User: The target is holo-[acyl-carrier-protein] synthase from Actinomycetes, and the site is a stretch of β-sheet with the neighboring N-terminus.

Target sequence: MLGETGIDIVPVARIERLIRDHGDGFLRRWFTAGEIEYCTGKAVPSRHFAARFAAKEAVAKTLPGHWDGPLPWRSIEVVSTPTGAPGIRLSDAPLAIATSAGVGDIRISLSHCDDYATAVAITTLSAERRDGP

Starting 69-residue minibinder: GEEKVGKATLKKIKDKTFRIRFSLSDYITSSDFREALEYILENHGFNADSFKLSLSKDGKYLYIYVKRQ

Modelled complex:
Amino acid sequence: MLGETGIDIVPVARIERLIRDHGDGFLRRWFTAGEIEYCTGKAVPSRHFAARFAAKEAVAKTLPGHWDGPLPWRSIEVVSTPTGAPGIRLSDAPLAIATSAGVGDIRISLSHCDDYATAVAITTLSAERRDGP
Amino acid sequence: GEEKVGKATLKKIKDKTFRIRFSLSDYITSSDFREALEYILENHGFNADSFKLSLSKDGKYLYIYVKRQ
Repeated sequence: MLGETGIDIVPVARIERLIRDHGDGFLRRWFTAGEIEYCTGKAVPSRHFAARFAAKEAVAKTLPGHWDGPLPWRSIEVVSTPTGAPGIRLSDAPLAIATSAGVGDIRISLSHCDDYATAVAITTLSAERRDGP
Repeated sequence: GEEKVGKATLKKIKDKTFRIRFSLSDYITSSDFREALEYILENHGFNADSFKLSLSKDGKYLYIYVKRQ
């Protein structure tokens, strides 16, 4: 069953400025060590960081509720699946919210060009709710 | 032909595969994407369960290819 959808579009230059201005502080706030390792291994890391930034935003838009305090961006992790396609691993508050909302699957796709990175996310709903009467 | 669904333009690529196009000059939201997917379900009879993004080289369009496996 189709759950929610999310879309986000991020100028690559915005990510370049954040990295230039804040360096590791920005990177560690938004990305896991695994994501940083993956992106810094690419020819143009800023494009890959921008795509993951967009993916986290798109996934967050599929989840209900408010995000209190600092956003839990590292808890919405972009991972590589065995086929090499991008996937999502949730932990902590995002995982709890998705579970409570009955989310079964989260699927994403990313793309970038010179100037922009984009991501979309689709969730599916589990056939059974977690809580019963 | 092509079908307009809100801000999206839909094109059938092949059985159970559609291309959704948005102009990046528009303000595009998650609701716009959901509306296109719901239209496909209601009018073409399937839920998309996989998709692939593509940005046009000139940065003017966002394409979302959606299909049922």

How do they fit together?

Expert: All structures and binding changes here come from predictions for each variant, not from measurements. The binder's first helix lies against the target's N-terminal segment, while its fourth strand forms backbone hydrogen bonds with target Arg107 and Ser109. Residues belong to the binder unless marked as the target's, and each trial modifies the template, meaning the best design so far.

User: What does Lys52→Asn do in the fourth strand?

Expert: The modelled interface is essentially unchanged, and the template stays. Both side chains only graze target Ser109.

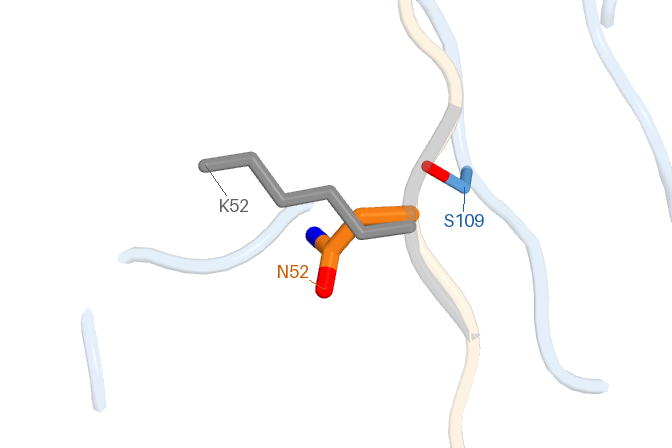
Lys52→Asn beside target Ser109, with the old side chain gray, the new one orange and target residues blue. In every panel, a dashed line is a polar contact in that particular model; some don't hold up in repeat predictions, and the text doesn't count them.

User: What about Phe33→Glu in the helix, with Asp49→Gln and Leu53→Tyr in the fourth strand?

Expert: The combination is computed to be strongly unfavorable and is dropped. In the template, Phe33 and Leu53 cover a hydrophobic patch around target Val120. A charge and a bulkier ring may suit it poorly, but the variant has no reliable placement, and no single mutation can be blamed.

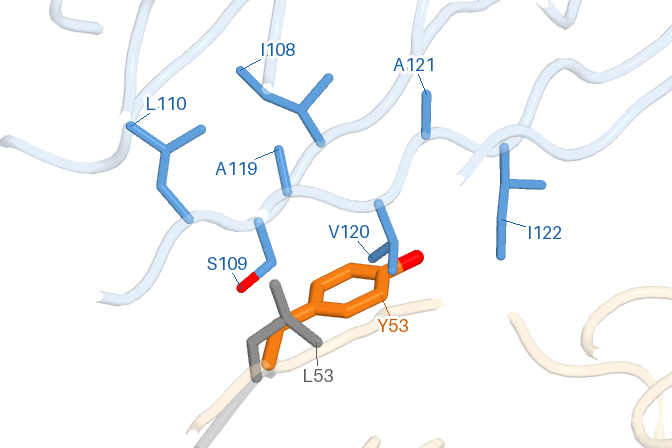
Leu53→Tyr, overlaid on the template's pose, near target Ser109 and Val120.

User: And Asn47→Leu in a loop, together with Leu53→Trp and Leu55→Asn?

Expert: The modelled interface deteriorates sharply. The template's Asn47 has no consistent partner, whereas both leucines rest on the target's sheet around Thr118. Disturbing them is a plausible cause, though the new arrangement is too uncertain to tell.

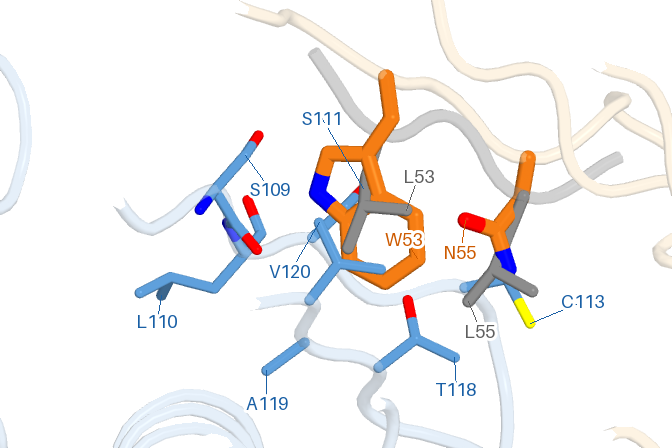
Leu53→Trp and Leu55→Asn near target Ser111, Thr118 and Val120.

User: How does Ser30→Asn fare in the helix?

Expert: It is computed to be favorable, so Asn30 enters the template. The serine side chain hydrogen-bonds to the backbone of target Thr5 and Ile7. Asparagine bonds to the backbone of target Thr5 and Gly6 and also to that threonine's side chain, so its longer amide may better match these polar groups.

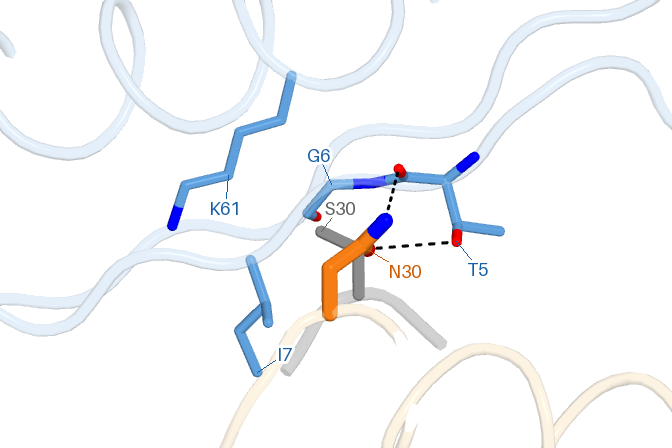
Ser30→Asn beside target Thr5, Gly6 and Ile7.

User: What happens with Gly59→Phe, in the loop after the fourth strand?

Expert: The modelled interface deteriorates greatly, and glycine stays. The ring settles against target Cys113 and Tyr116, which glycine hardly reaches, but Asn30 trades its bonds with target Thr5 and Gly6 for one with target Ile7. The added bulk may shift the binder.

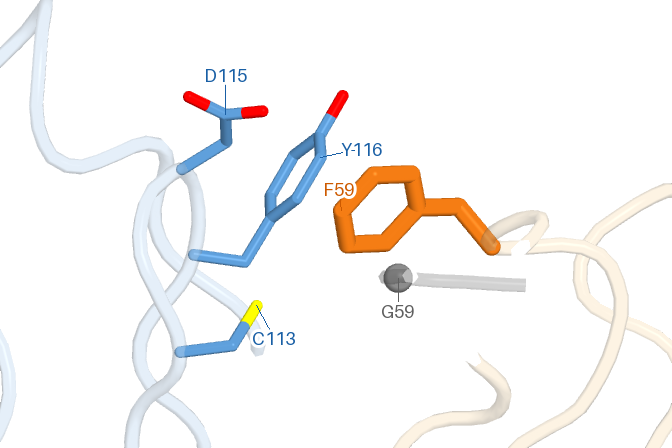
Gly59→Phe near target Cys113 and Tyr116.

User: What about Phe33→Leu?

Expert: This is computed to be unfavorable and is not kept. Phenylalanine spans target Thr5, Ile7, Val120 and Ile122, while leucine misses both isoleucines. Being hydrophobic is apparently not enough without the ring's reach.

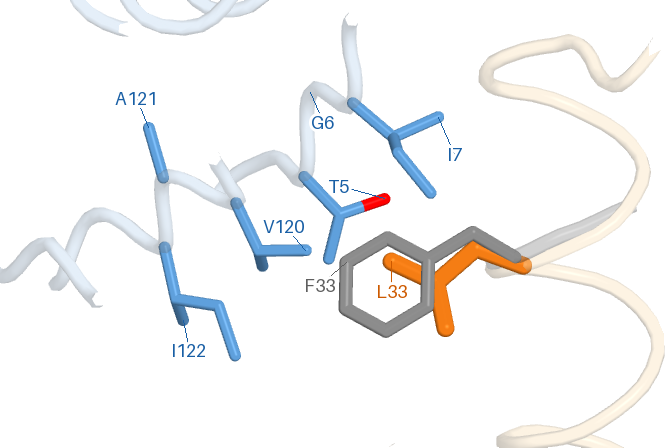
Phe33→Leu among target Thr5, Ile7, Val120 and Ile122.

User: And Lys52→Asp?

Expert: The modelled interface deteriorates, so lysine remains. Either residue only brushes target Ser109, and Phe51 even gains a backbone hydrogen bond there. The contacts do not explain this result.

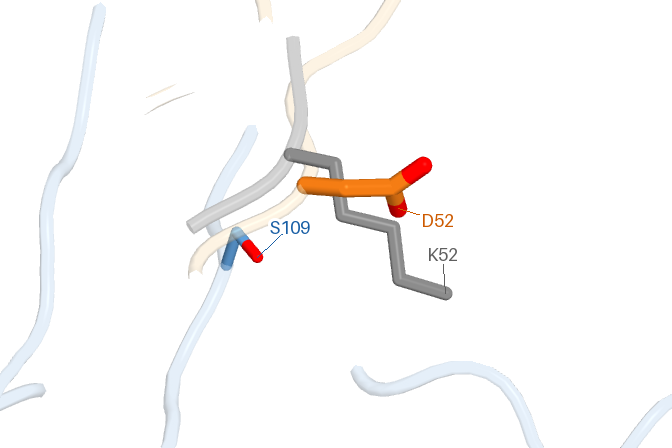
Lys52→Asp next to target Ser109.

User: What comes of Phe33→Val and Leu55→Lys, plus Leu62→Phe in the fifth strand?

Expert: Together they are computed to be highly unfavorable, and none is retained. In the template, both leucines touch target Thr118 and Phe33 covers target Val120. Changing size or charge at all three may spoil that packing, but the variant cannot be positioned with confidence.

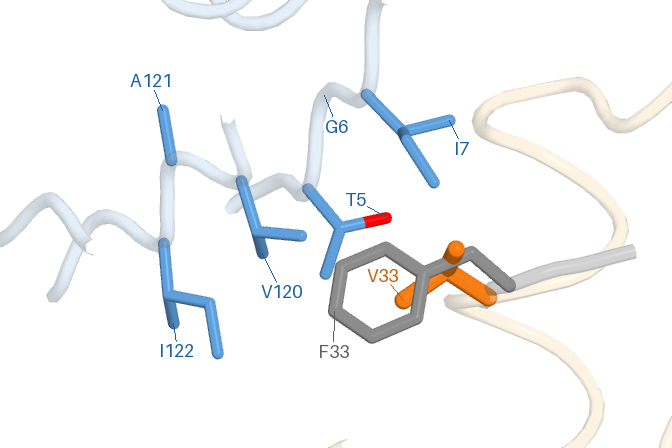
Phe33→Val near target Ile7, Val120 and Ile122.

User: How about the trial combining Phe33→Asp, Asp49→Thr and Ile64→Val?

Expert: The modelled interface deteriorates severely, leaving the template as it is. Phe33 and the fifth strand's Ile64 normally meet target Val120, and the Asp49 backbone bonds to target Arg107. No dependable pose emerges; burying a charge at position 33 is one possible cause.

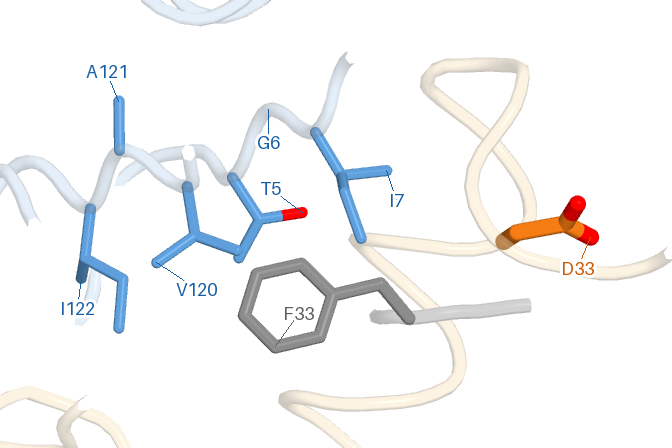
Phe33→Asp, superimposed on the template's pose, near target Ile7 and Val120.

User: What does Arg34→Tyr do in the helix?

Expert: It is computed to be very unfavorable and is discarded. Arginine forms a salt bridge with target Glu4 and a hydrogen bond to the backbone of target Gly3. Tyrosine instead leans on target Leu2 and Thr5, which seems a poor substitute for those polar links.

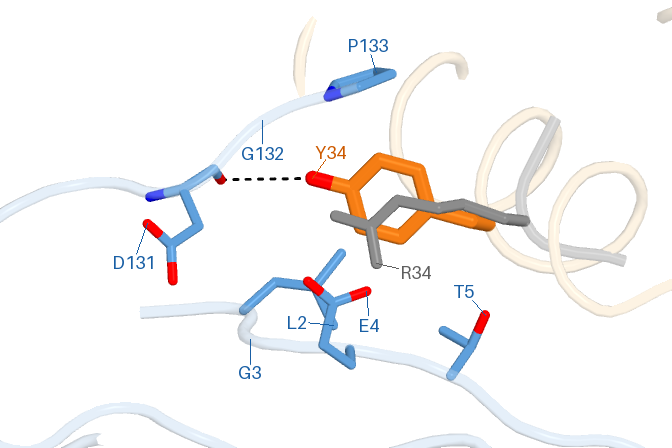
Arg34→Tyr beside target Leu2, Gly3, Glu4 and Thr5.

User: And Leu53→Pro?

Expert: The modelled interface deteriorates, and leucine is kept. Proline preserves much of the packing but loses contact with target Ser111 and Ala119, along with the backbone hydrogen bond to target Ser109. Its lack of an amide hydrogen probably hampers strand pairing.

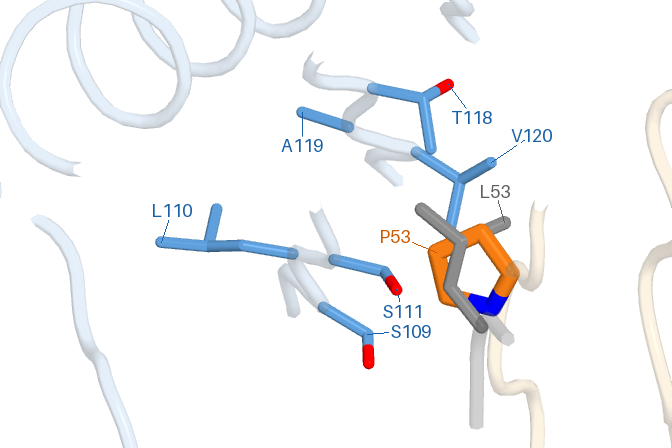
Leu53→Pro against target Ser109, Ser111 and Ala119.

User: What about Leu37→Asn, farther along the helix?

Expert: That mutation is computed to be unfavorable and is set aside. Leucine rests against target Leu2, whereas asparagine merely skims target Thr5. The lost hydrophobic contact likely matters, though Asn30's hydrogen bonds also rearrange.

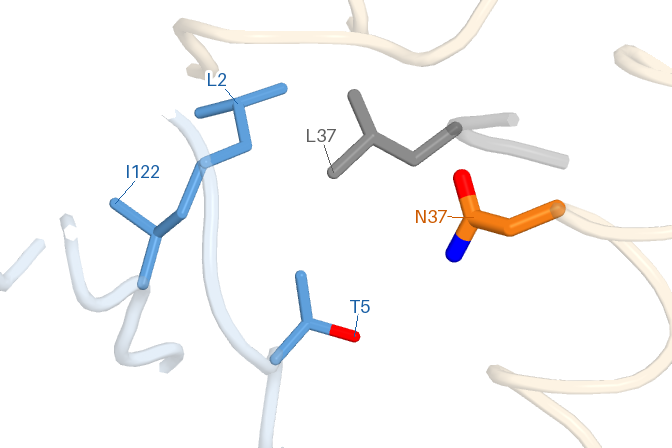
Leu37→Asn near target Leu2 and Thr5.

User: How does Phe33→Thr turn out?

Expert: The modelled interface deteriorates, so the template holds. Threonine hydrogen-bonds to target Thr5 and still touches target Ile7, but gives up target Val120 and Ile122. The new bond apparently cannot repay that loss.

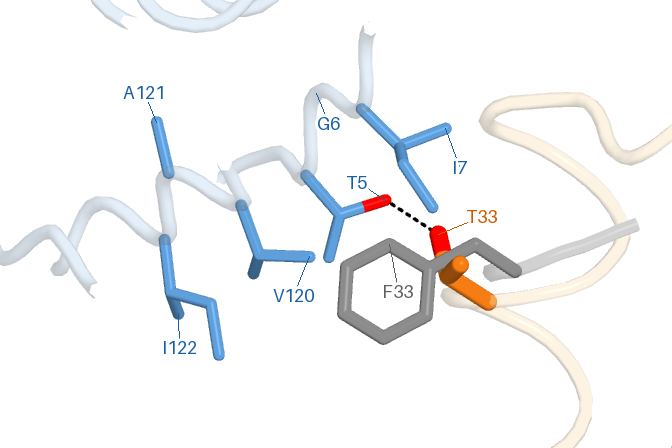
Phe33→Thr among target Thr5, Ile7, Val120 and Ile122.

User: And Phe33→Tyr?

Expert: Tyrosine is computed to be unfavorable, and phenylalanine stays. The ring keeps most of its partners and adds target Gly6 but loses target Ile122. Accommodating the hydroxyl may displace it.

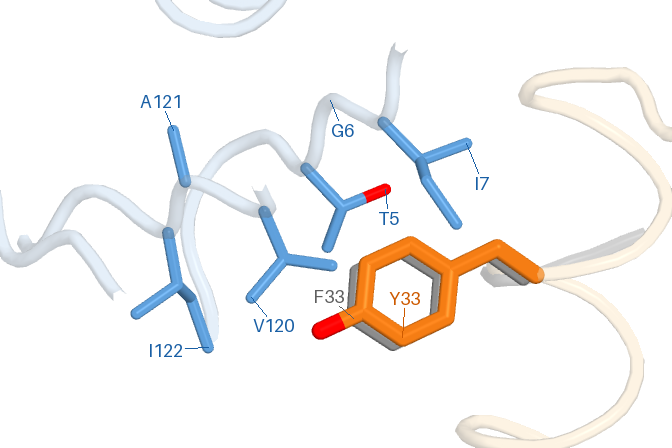
Phe33→Tyr near target Gly6, Val120 and Ile122.

User: What does Phe51→Tyr do in the fourth strand?

Expert: The modelled interface deteriorates, and the mutation is dropped. Phenylalanine lies across target Arg107, Ile108, Ser109, Val120 and Ile122. Tyrosine gains a backbone bond to target Ser109 but packs only against target Ile122, suggesting that its hydroxyl fits poorly.

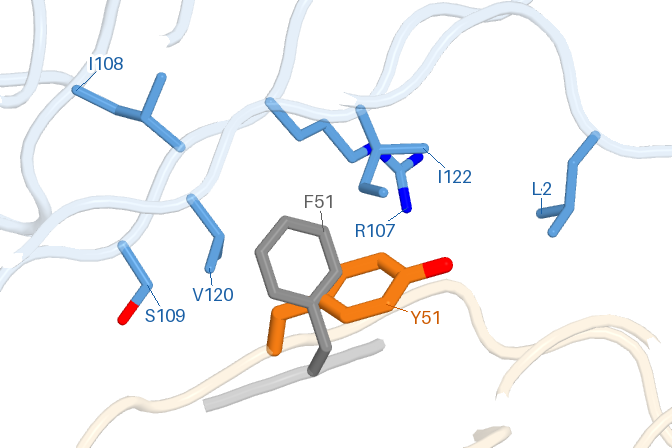
Phe51→Tyr beside target Arg107, Ser109 and Ile122.

User: What about Ala48→Val, in the loop before that strand, with Lys52→Leu and Leu55→Ile?

Expert: The modelled interface improves greatly, and all three join Asn30 in the template. Val48 makes a backbone hydrogen bond to target Arg107, where alanine has no lasting contact. Leu52, like lysine, only grazes target Ser109. Ile55 keeps the backbone bond to target Ser111 and now packs against that residue instead of target Thr118, while Leu62 gains target Ile9. β-branched residues favor extended backbones and may steady the pairing, but the trial isolates no single mutation.

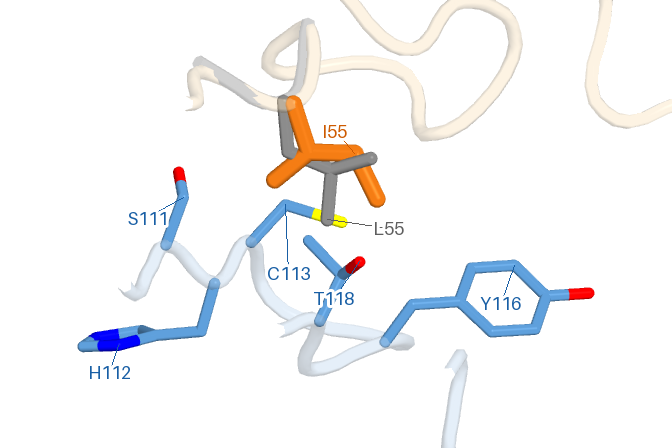
Leu55→Ile among target Ser111, His112, Cys113 and Tyr116.

User: How does Val48→Glu fare?

Expert: It is computed to be strongly unfavorable, so valine remains. Despite its opposite charge, glutamate scarcely meets target Arg107 and loses the backbone bond there. Ile55 also lets go of target Ser111, suggesting that the pairing loosens at both ends.

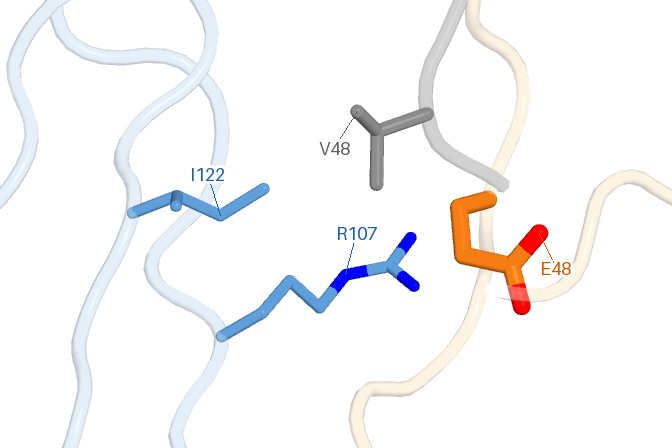
Val48→Glu near target Arg107 and Ile122.

User: What happens with Asn30→Ser, Leu53→Pro and Ile55→Val together?

Expert: The modelled interface deteriorates steeply, and none carries forward. Ser30 lacks asparagine's bond to target Gly6, and positions 48, 53 and 55 lose their backbone bonds, although Phe51 gains one. Val55 retains only target Tyr116. Weaker strand pairing probably contributes, in line with proline's earlier effect alone.

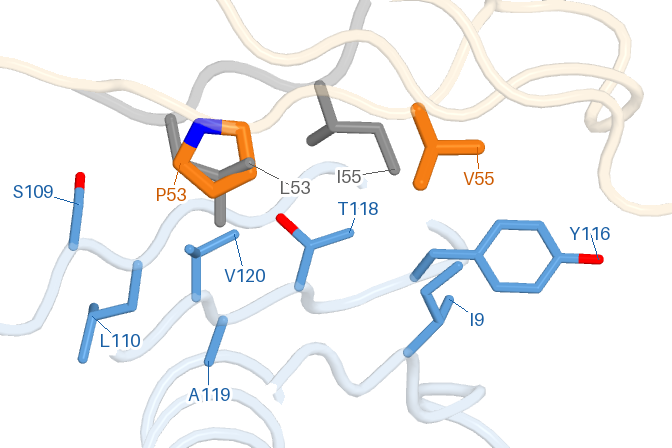
Leu53→Pro and Ile55→Val near target Ser109, Tyr116 and Val120.

User: And Asn47→Trp?

Expert: This is computed to be highly unfavorable and is not adopted. Tryptophan presses against target Met1 and Leu2, which asparagine only brushes, but the backbone bonds from Val48 to target Arg107 and from Ile55 to target Ser111 disappear. The large ring may pull the strand out of position.

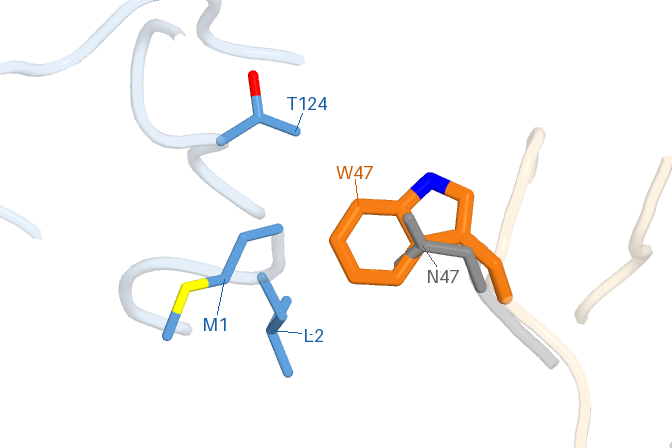
Asn47→Trp beside target Met1 and Leu2.

User: Which design is best overall?

Expert: It is the one carrying Ser30→Asn, Ala48→Val, Lys52→Leu and Leu55→Ile. Its modelled interface improves greatly on the starting design's and is predicted with confidence.

Final sequence: GEEKVGKATLKKIKDKTFRIRFSLSDYITNSDFREALEYILENHGFNVDSFLLSISKDGKYLYIYVKRQ

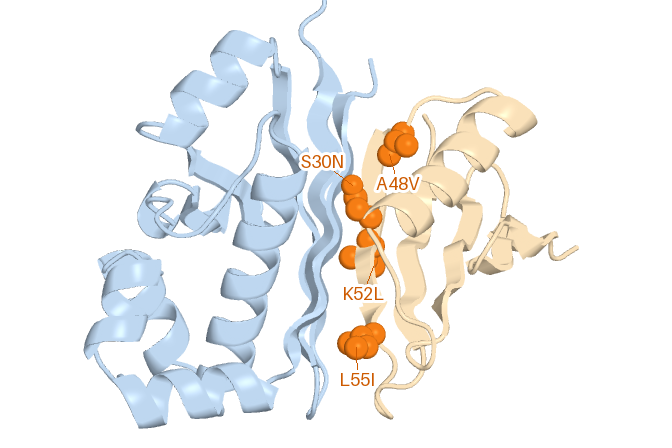
The whole final complex, with the target pale blue, the binder pale orange and side chains that differ from the start as orange spheres.

User: What does this target want from a binder?

Expert: The predictions favor a strand whose backbone pairs with target Arg107, Ser109 and Ser111, through binder positions 48, 49, 53 and 55. They also favor closely fitted hydrophobic side chains: Phe33, Phe51 and Leu53 around target Val120, Ile55 beside target Tyr116, and Leu37 against target Leu2. Val48, Leu52 and Ile55 are supported as a set. Along the target's N-terminal strand the preference is polar, with an amide at position 30 for hydrogen bonding and arginine at 34 opposite target Glu4.

The predictions disfavor smaller or more polar replacements for Phe33, a hydroxyl on Phe51, asparagine at 37, proline at 53, acidic residues at 48 or 52, and bulky rings at loop positions 47 or 59. Those rings add local contacts, but established hydrogen bonds elsewhere are lost and predicted binding falls sharply.